Substitutions in a nanobody designed against a cupin domain

The starting design is a 116-residue nanobody modelled against one face of a cupin type-2 domain-containing protein from Novosphingobium endophyticum.

Target: MPRSDALDFPRGGIQARYIELPKDELLAVYLQQGIPGHDAQGFHRTGTLDLVLLLEGRLRLLLDEGEVVLEPGDVVVQRDTNHAWRAGDDPARCFVVVSRPEDLP

Starting design: QVQLVESGGGLVRTGGSLRLSCAASGSINRLPEFKWYRQAPGLQREWIATIVGKTYIKYASSVEGRFTGSRENEETVYLYLNNLEPEDTAVYYCEVSEFMSIDAYWGQGTQVTVSS

Here is the predicted structure of the unmutated complex.
Amino acid sequence: MPRSDALDFPRGGIQARYIELPKDELLAVYLQQGIPGHDAQGFHRTGTLDLVLLLEGRLRLLLDEGEVVLEPGDVVVQRDTNHAWRAGDDPARCFVVVSRPEDLP
Amino acid sequence: QVQLVESGGGLVRTGGSLRLSCAASGSINRLPEFKWYRQAPGLQREWIATIVGKTYIKYASSVEGRFTGSRENEETVYLYLNNLEPEDTAVYYCEVSEFMSIDAYWGQGTQVTVSS
């Protein structure tokens, strides 16, 4: 299962951090270069349970079946889904809590 | 830690050209975003260019057509300053941020002085 370098921590551990998701124009450039663990549209799986709190901006969470729109203050729990993020015209800032359970791959 | 060093500034006559460079060292994500800014005495810092990868570059309208940015490699970008005028006199700064990071790193700047 593909993973980003930002998720390299021991199983059973928890990490919390702030992240910034690039606006769509820049995301497209990064995708053309190749983002480890991501497909050409930015879909990826992390092998983790993620709690994502949107702090600033607007954020679309794309899933295999549908999407969720987040506004500041919204929280989503990602349970190792195949997903992609879209921030739109401006970057989005999130607080993320990531857990890597021992029973995931 | 990322360290940035800007270089290539100096004194040049009106109409002249310079090449500025920005070199990052230390641990940096493979997907950096570089920006150039400048600050003239008594003025606020002005964004002038953004460089991502080998193909993405945007310019402020104040410098478009005269300044050209480029990416040498994952750690180094250039800014070519052409047809310089006295109002381009400023300290030029480079900023780098990593993909998905909220942190940005700055250099100490390089002085560009354009004489009449």
């Amino acid at each position: 299962m593909p993973r980003s370098d930002a998720l390299d921590f021991p199983r059973g551990g928890i990490q919390a951090r702030y992240i910034e998701l690039p606006k769509d124009e820049l995301l497209a450039v990064y995708l053309q270069q190749g983002i480890p663990g991501h497909d050409a549209q930015g879909f990826h799986r992390t092998g983790t349970l993620d709690l994502v709190l949107l702090l600033e901006g607007r954020l679309r969470l794309l899933l295999d079946e549908g999407e969720v729109v987040l506004e500041p203050g919204d929280v989503v729990v990602q349970r190792d889904t195949n997903h992609a993020w879209r921030a739109g015209d401006d970057p989005a800032r999130c607080f993320v809590v990531v857990s890597r359970p021992e029973d995931l791959p | 830690q990322v360290q940035l060093v800007e270089s290539g500034g100096g004194l040049v006559r009106t109409g002249g050209s310079l090449r500025l460079s920005c070199a990052a060292s230390g641990s940096i994500n493979r997907l950096p975003e570089f920006k150039w800014y400048r600050q003239a005495p008594g003025l606020q810092r002005e964004w002038i260019a953004t460089i991502v990868g080998k193909t993405y570059i945007k310019y402020a309208s104040s410098v478009e057509g005269r300044f050209t940015g480029s990416r040498e490699n994952e750690e180094t970008v250039y800014l070519y300053l052409n047809n310089l005028e006295p109002e381009d006199t400023a300290v030029y700064y480079c900023e780098v941020s990593e993909f998905m990071s909220i942190d940005a790193y700055w250099g100490q700047g390089t002085q560009v002085t354009v004489s009449s």

Numbering is sequential along each chain, not by an antibody scheme. Nothing here is measured in a laboratory: the structures are computed, and each effect is judged from the predicted interface.

The binder's CDR1 and CDR2 sit over a helical stretch of the target. Binder Leu31 lies against target Tyr30, Gln33 and Ile35, binder Val52 and Tyr56 together cover target Glu25, Leu26, Val29 and Tyr30, and binder Lys58 forms a salt bridge with that glutamate. In CDR3, Phe99 meets target Pro22, Tyr30 and Ile35, while Met100 and Ile102 follow the target strand from Tyr18 to Leu21. Each candidate carries substitutions in the binder and is compared with the parent, the best design up to that point.

The first candidate, P32A with V52W, is disfavored by the calculation. Ala32 gives up a faint contact with target Tyr30. Trp52 gains a backbone hydrogen bond to target Gln33 but leaves target Val29, and binder Tyr56 loses target Glu25 and Leu26. The bulky indole may disturb the fit along the helix.

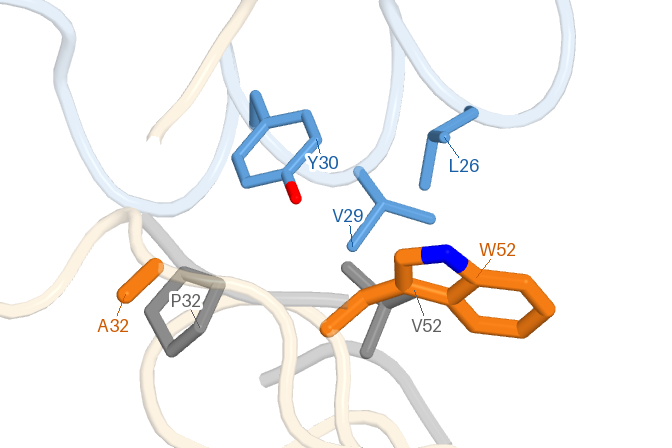
V52W and P32A near target Leu26, Val29 and Tyr30, with old side chains gray, new ones orange and target residues blue. Here and below, any dashes link polar atoms that lie close in one sampled model; the description keeps to bonds found in a majority of the models.

L31I with Y56R comes out far behind in the prediction, and the model cannot place the binder reliably. Both positions covered the target helix, so altered branching at one or a charge replacing the ring at the other could be responsible.

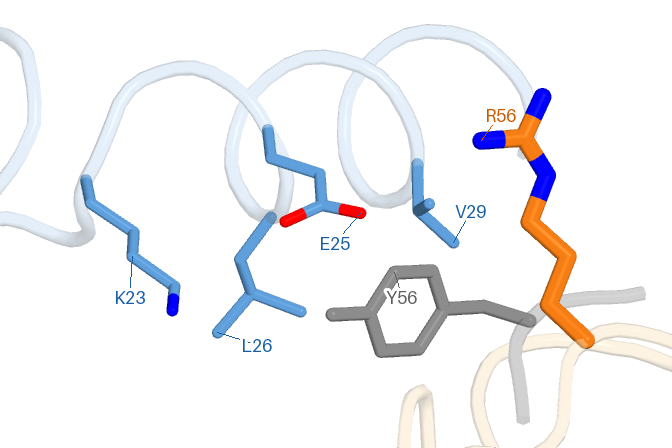
Y56R with target Lys23, Glu25, Leu26 and Val29.

S101N with I102F gives a poorer predicted binder. Asn101 only grazes target Arg17. Phe102 reaches target Arg93 but loses target Glu20, and binder Val52 slips off target Val29. A rigid ring may fit the strand less well than isoleucine.

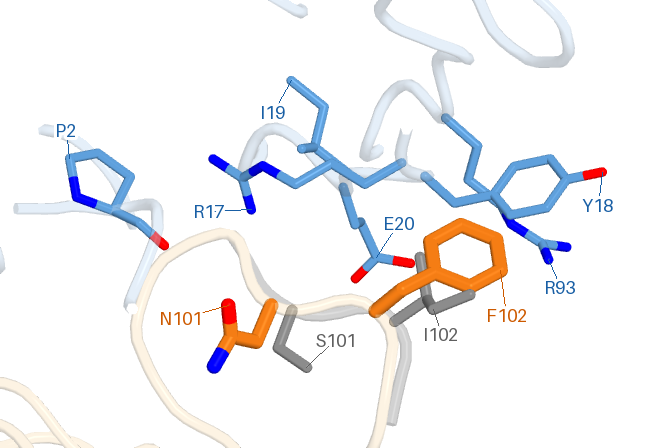
I102F and S101N with target Arg17 to Glu20 and Arg93.

V52F with Y56N is predicted to bind much more weakly, with no dependable binding mode. The pair enlarges one side chain over target Leu26 and Val29 and makes the other small and polar, which plausibly spoils their shared hydrophobic contact.

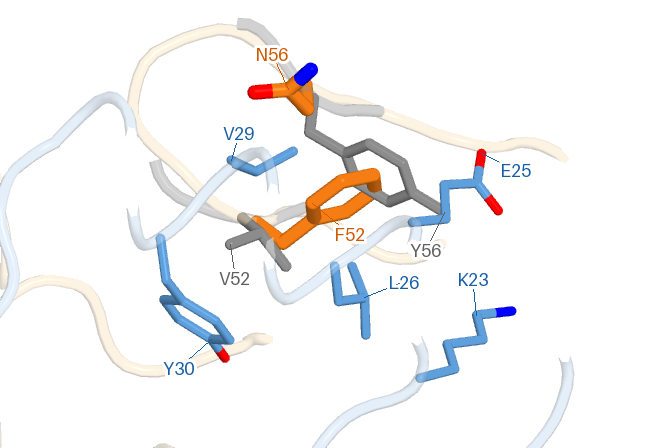
V52F and Y56N, laid onto the parent's pose, with target Glu25, Leu26, Val29 and Tyr30.

P32L with S101D is favored by the calculation and becomes the parent. Leu32, like the proline, only brushes target Tyr30. Asp101 forms a salt bridge with target Arg3, while binder Phe99 adds target Leu27 and binder Ile102 adds target Arg93. The charge pair is a plausible contributor, though neither substitution is tested alone.

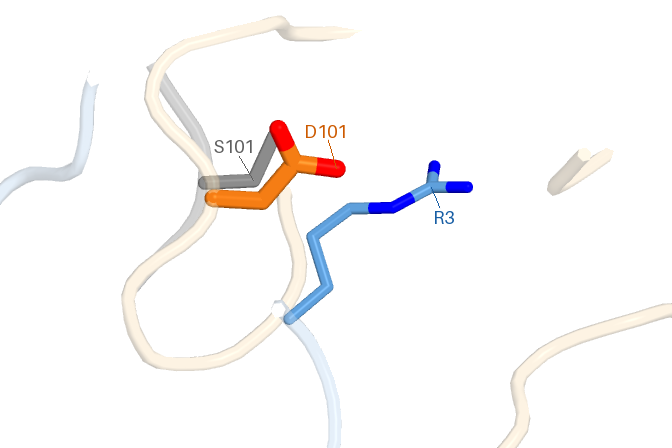
S101D with target Arg3.

G53Y with I102L comes out behind in the prediction. Tyr53 settles against target Val29, Tyr30 and Gln33, and Leu102 spreads along the target strand. However, binder Arg30 and Leu31 lose their contacts with target Gln33, and binder Val52 loses target Val29. The new ring seems to displace existing interactions.

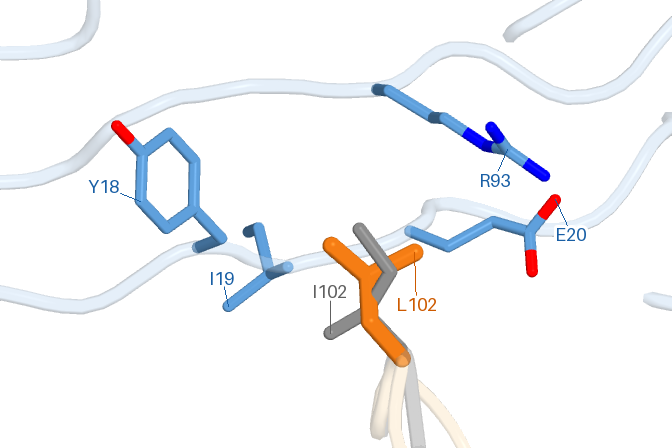
I102L with target Tyr18, Ile19, Glu20 and Arg93.

V52F with Y56I is strongly disfavored by the calculation and leaves the binder's position uncertain. Keeping position 56 hydrophobic does not rescue the Phe52 design, though either substitution could be at fault.

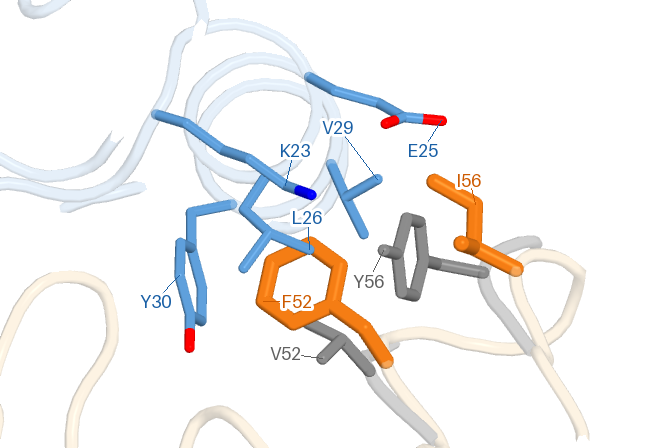
Y56I and V52F, laid onto the parent's pose, with target Glu25, Leu26, Val29 and Tyr30.

G53A with F99Y leaves the prediction essentially unchanged, and the parent stays. Ala53 remains at the edge of the interface. Tyr99 loses target Leu27 but keeps target Pro22, Tyr30 and Ile35, so this site appears to accept an added hydroxyl.

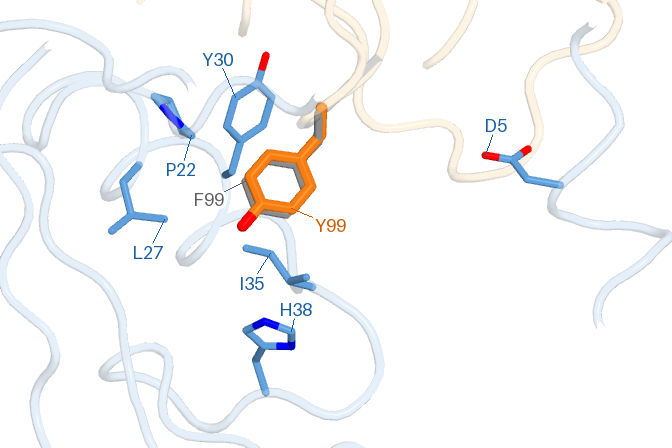
F99Y with target Pro22, Leu27, Tyr30 and Ile35.

Combining L31I, D101P and I102W yields a much poorer predicted binder that the model cannot dock with confidence. Proline removes the charge facing target Arg3 and constrains the backbone, tryptophan adds bulk at the strand, and isoleucine reshapes the helix contact. Their effects cannot be separated.

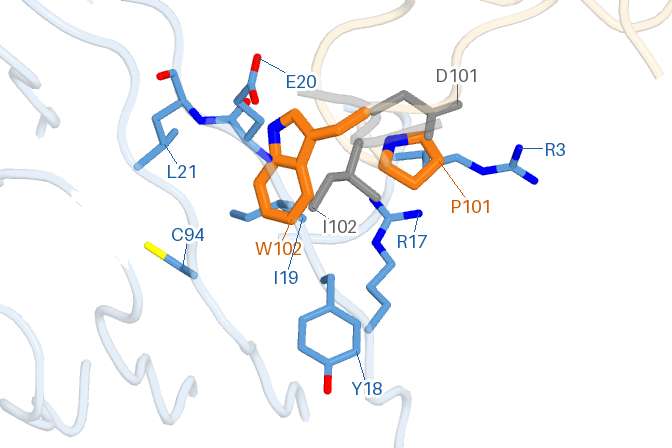
I102W and D101P, laid onto the parent's pose, with target Arg3 and Arg17 to Leu21.

R30G, F99Y and I102V together come out level with the parent and are not kept. Gly30 retains the hydrogen bond to target Gln33, which uses the backbone and needs no side chain. Tyr99 holds the ring's main contacts, and the smaller Val102 lies along target Tyr18, Ile19 and Glu20.

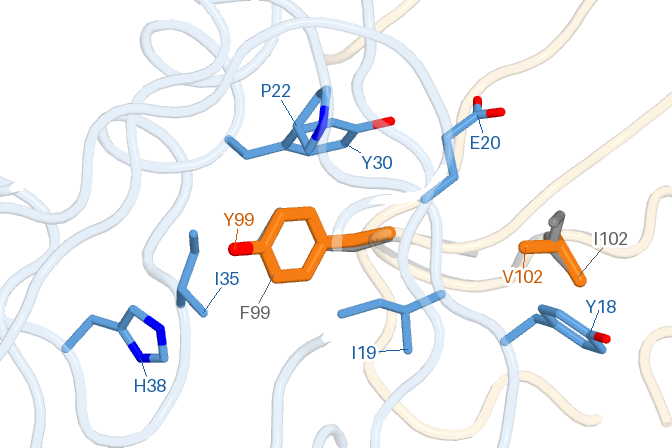
F99Y and I102V with target Tyr18 to Glu20, Pro22, Tyr30 and Ile35.

L31M with Y56F is predicted to bind more weakly. Phe56 keeps the tyrosine's contacts, whereas Met31 loses target Gln33, as does the backbone of binder Arg30. That points toward position 31, although the missing hydroxyl at 56 may also matter.

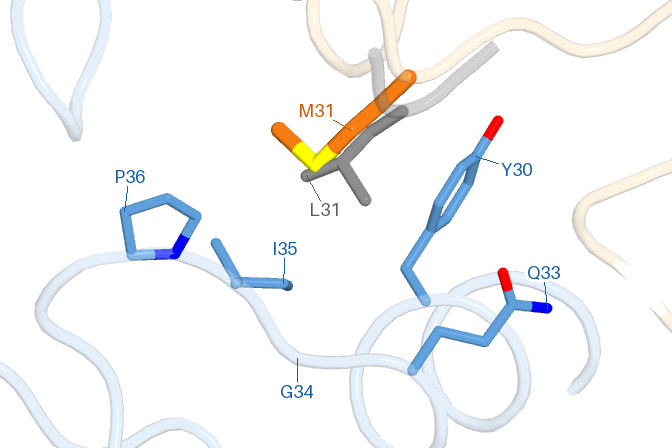
L31M with target Tyr30, Gln33 and Ile35.

L32I with F99L falls far behind in the prediction. Ile32 remains marginal, and Leu99 still touches target Pro22, Tyr30 and Ile35, losing only target Leu27. Tyrosine lost that contact without penalty, so the contacts do not explain the drop. A flat ring may simply fill this site better.

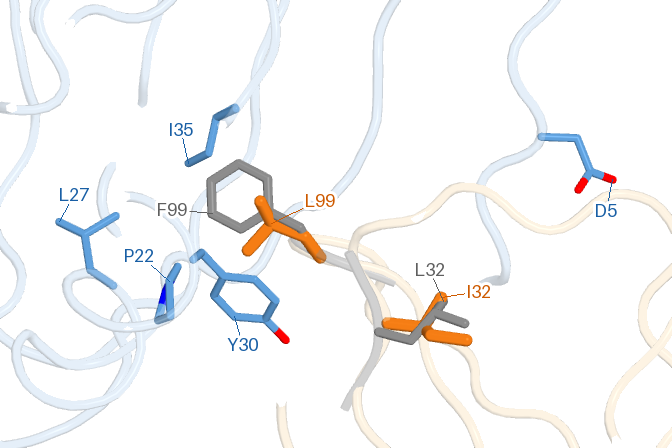
F99L and L32I with target Pro22, Leu27, Tyr30 and Ile35.

The calculation strongly disfavors L31N with D101W. Asn31 hydrogen-bonds to the backbone of target Gly34 but leaves target Gln33 and Ile35. Trp101 trades the salt bridge for contact with target Asp5, Arg17 and Ile19. These gains apparently cannot replace the leucine's nonpolar fit, the charge pair, or both.

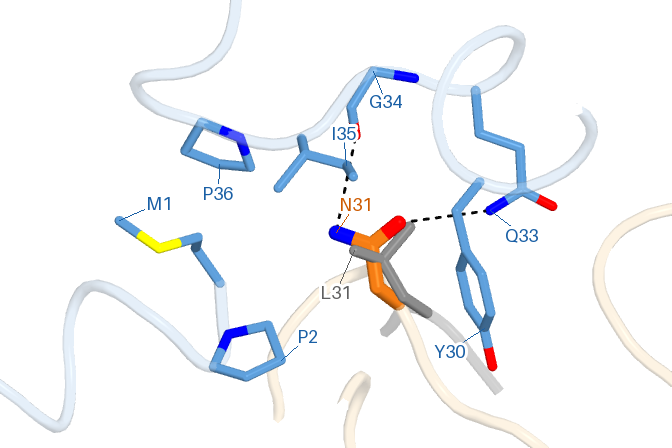
L31N with target Tyr30 and Gln33 to Pro36.

V52L, Y56R and D101M make a far poorer predicted binder with no well-defined placement. The candidate lengthens one helix contact, puts a charge at another and removes the partner of target Arg3. Every replacement of binder Val52 so far has fared poorly, though always alongside other substitutions.

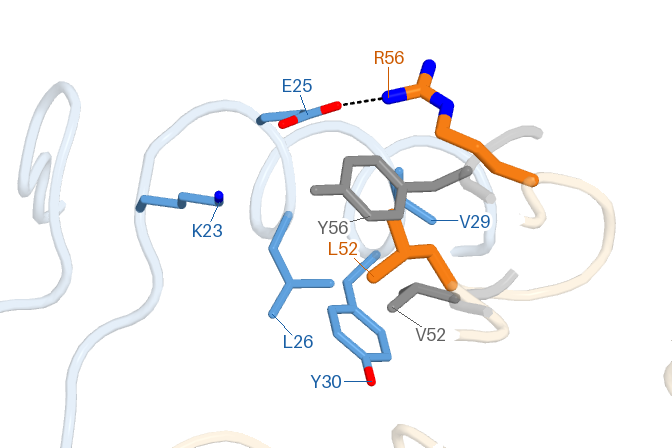
Y56R and V52L with target Glu25, Leu26, Val29 and Tyr30.

F99Y with D101N makes no appreciable difference to the prediction, and the parent is retained. Tyr99 sits as in earlier candidates, while Asn101 has no stable target contact. The salt bridge to target Arg3 therefore looks dispensable here, which weakens it as an explanation of earlier results.

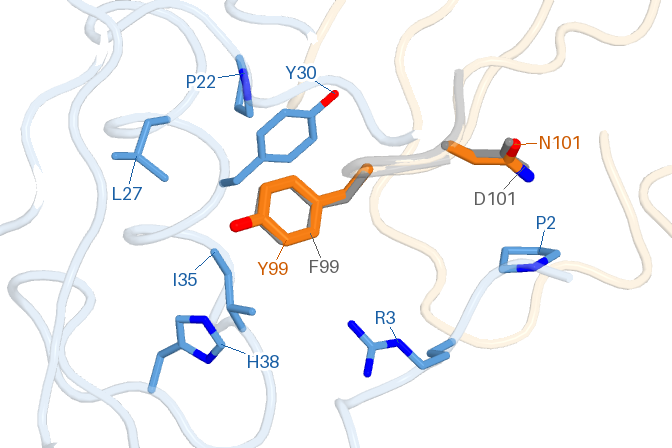
F99Y and D101N with target Arg3, Pro22, Tyr30 and Ile35.

N29D with E33D is predicted to bind far more weakly. Binder Asp29 reaches target Arg3 and binder Asp33 hydrogen-bonds to target Tyr30, but the whole binder shifts, and its Arg30 and Leu31 lose target Gln33. The new polar contacts seem to come at the expense of the original seating.

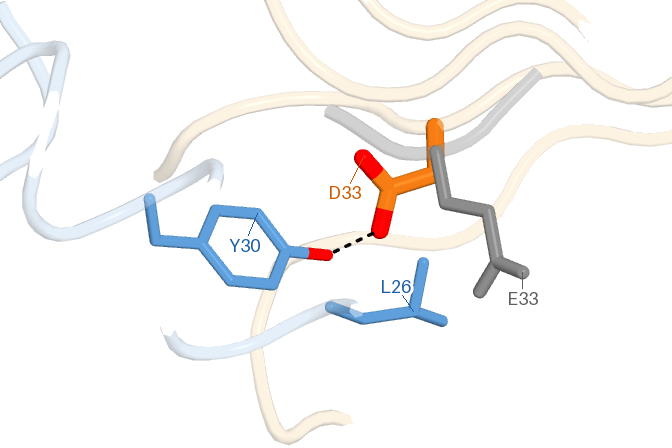
E33D with target Leu26 and Tyr30.

G53A with M100L is roughly neutral in the calculation and is not adopted. Ala53 again stays peripheral. Leu100 loses target Met1 but preserves the methionine's contact with target Leu21 and its backbone-to-backbone hydrogen bond with target Glu20, so leucine appears to serve similarly.

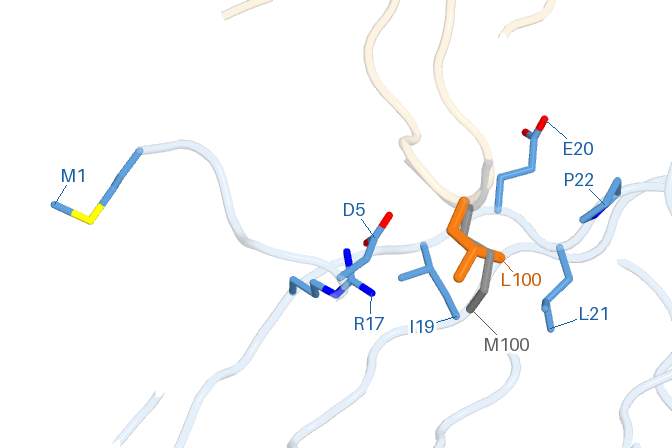
M100L with target Met1, Glu20 and Leu21.

M100L with D103T comes out ahead in the prediction and becomes the parent. Leu100 keeps the same hold on the strand, and neither residue at 103 contacts the target steadily, so the contacts leave the gain unexplained. Removing a negative charge from a loop near target Glu20 might help.

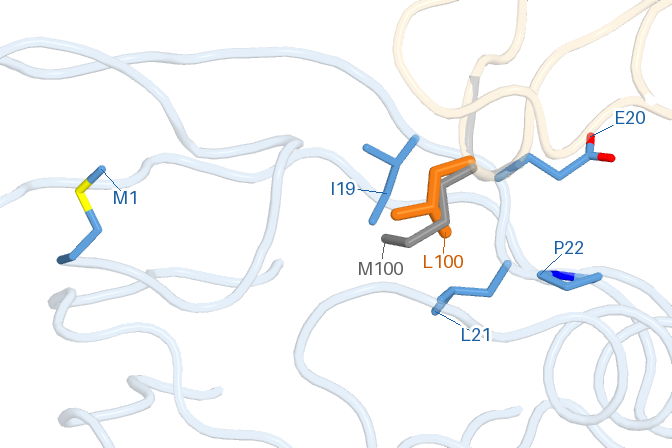
M100L with target Met1 and Ile19 to Pro22.

S97K, F99Y and I102V together are predicted to bind more tightly, and all are kept. Lys97 forms a salt bridge with target Glu20, where serine made no lasting contact. Tyr99 and Val102 preserve their predecessors' contacts and were neutral alongside R30G, so the lysine is the likeliest source of the gain, though it is not isolated.

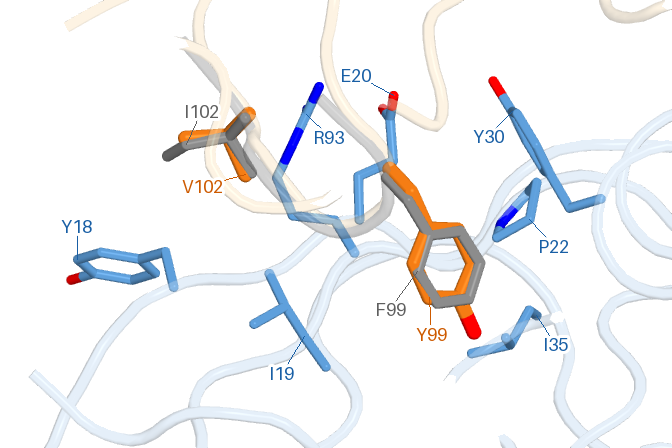
F99Y and I102V with target Tyr18 to Glu20, Pro22, Tyr30 and Ile35.

This candidate is the best overall, a far better predicted binder than the start, with a confidently modelled interface. It carries P32L, S97K, F99Y, M100L, S101D, I102V and D103T.

Final design: QVQLVESGGGLVRTGGSLRLSCAASGSINRLLEFKWYRQAPGLQREWIATIVGKTYIKYASSVEGRFTGSRENEETVYLYLNNLEPEDTAVYYCEVKEYLDVTAYWGQGTQVTVSS

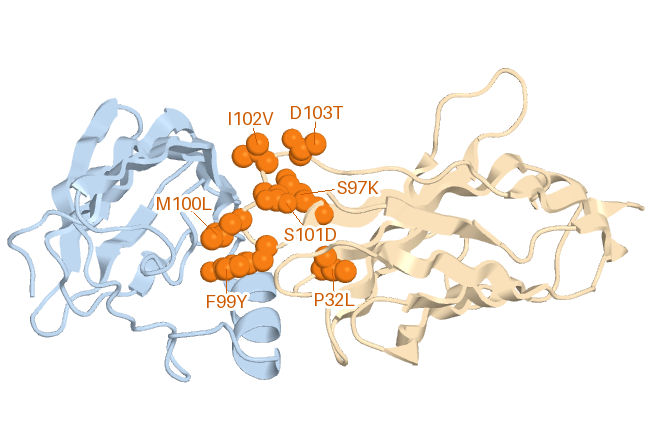
The final complex, with the target pale blue, the binder pale orange and side chains that differ from the start as orange spheres.

The predictions favor a binder that covers both the target's helix and its neighboring strand. Over the helix, they favor leucine at binder position 31, a compact valine at 52 and tyrosine at 56. An aromatic ring at 99, either phenylalanine or tyrosine, suits target Pro22, Tyr30 and Ile35. Along the strand, they favor leucine or methionine at 100, with its backbone bonded to target Glu20, and valine or isoleucine at 102. Binder Lys58 and Lys97 complement target Glu25 and Glu20, while the acid at 101 appears optional.

Because the substitutions came in groups, what to avoid is inferred from recurring patterns. The predictions disfavor candidates with added bulk at binder positions 52 or 102, a large ring at 53, loss of the ring at 56 or 99, or replacement of Leu31. They also disfavor new contacts that come at the cost of the binder's existing fit against the helix.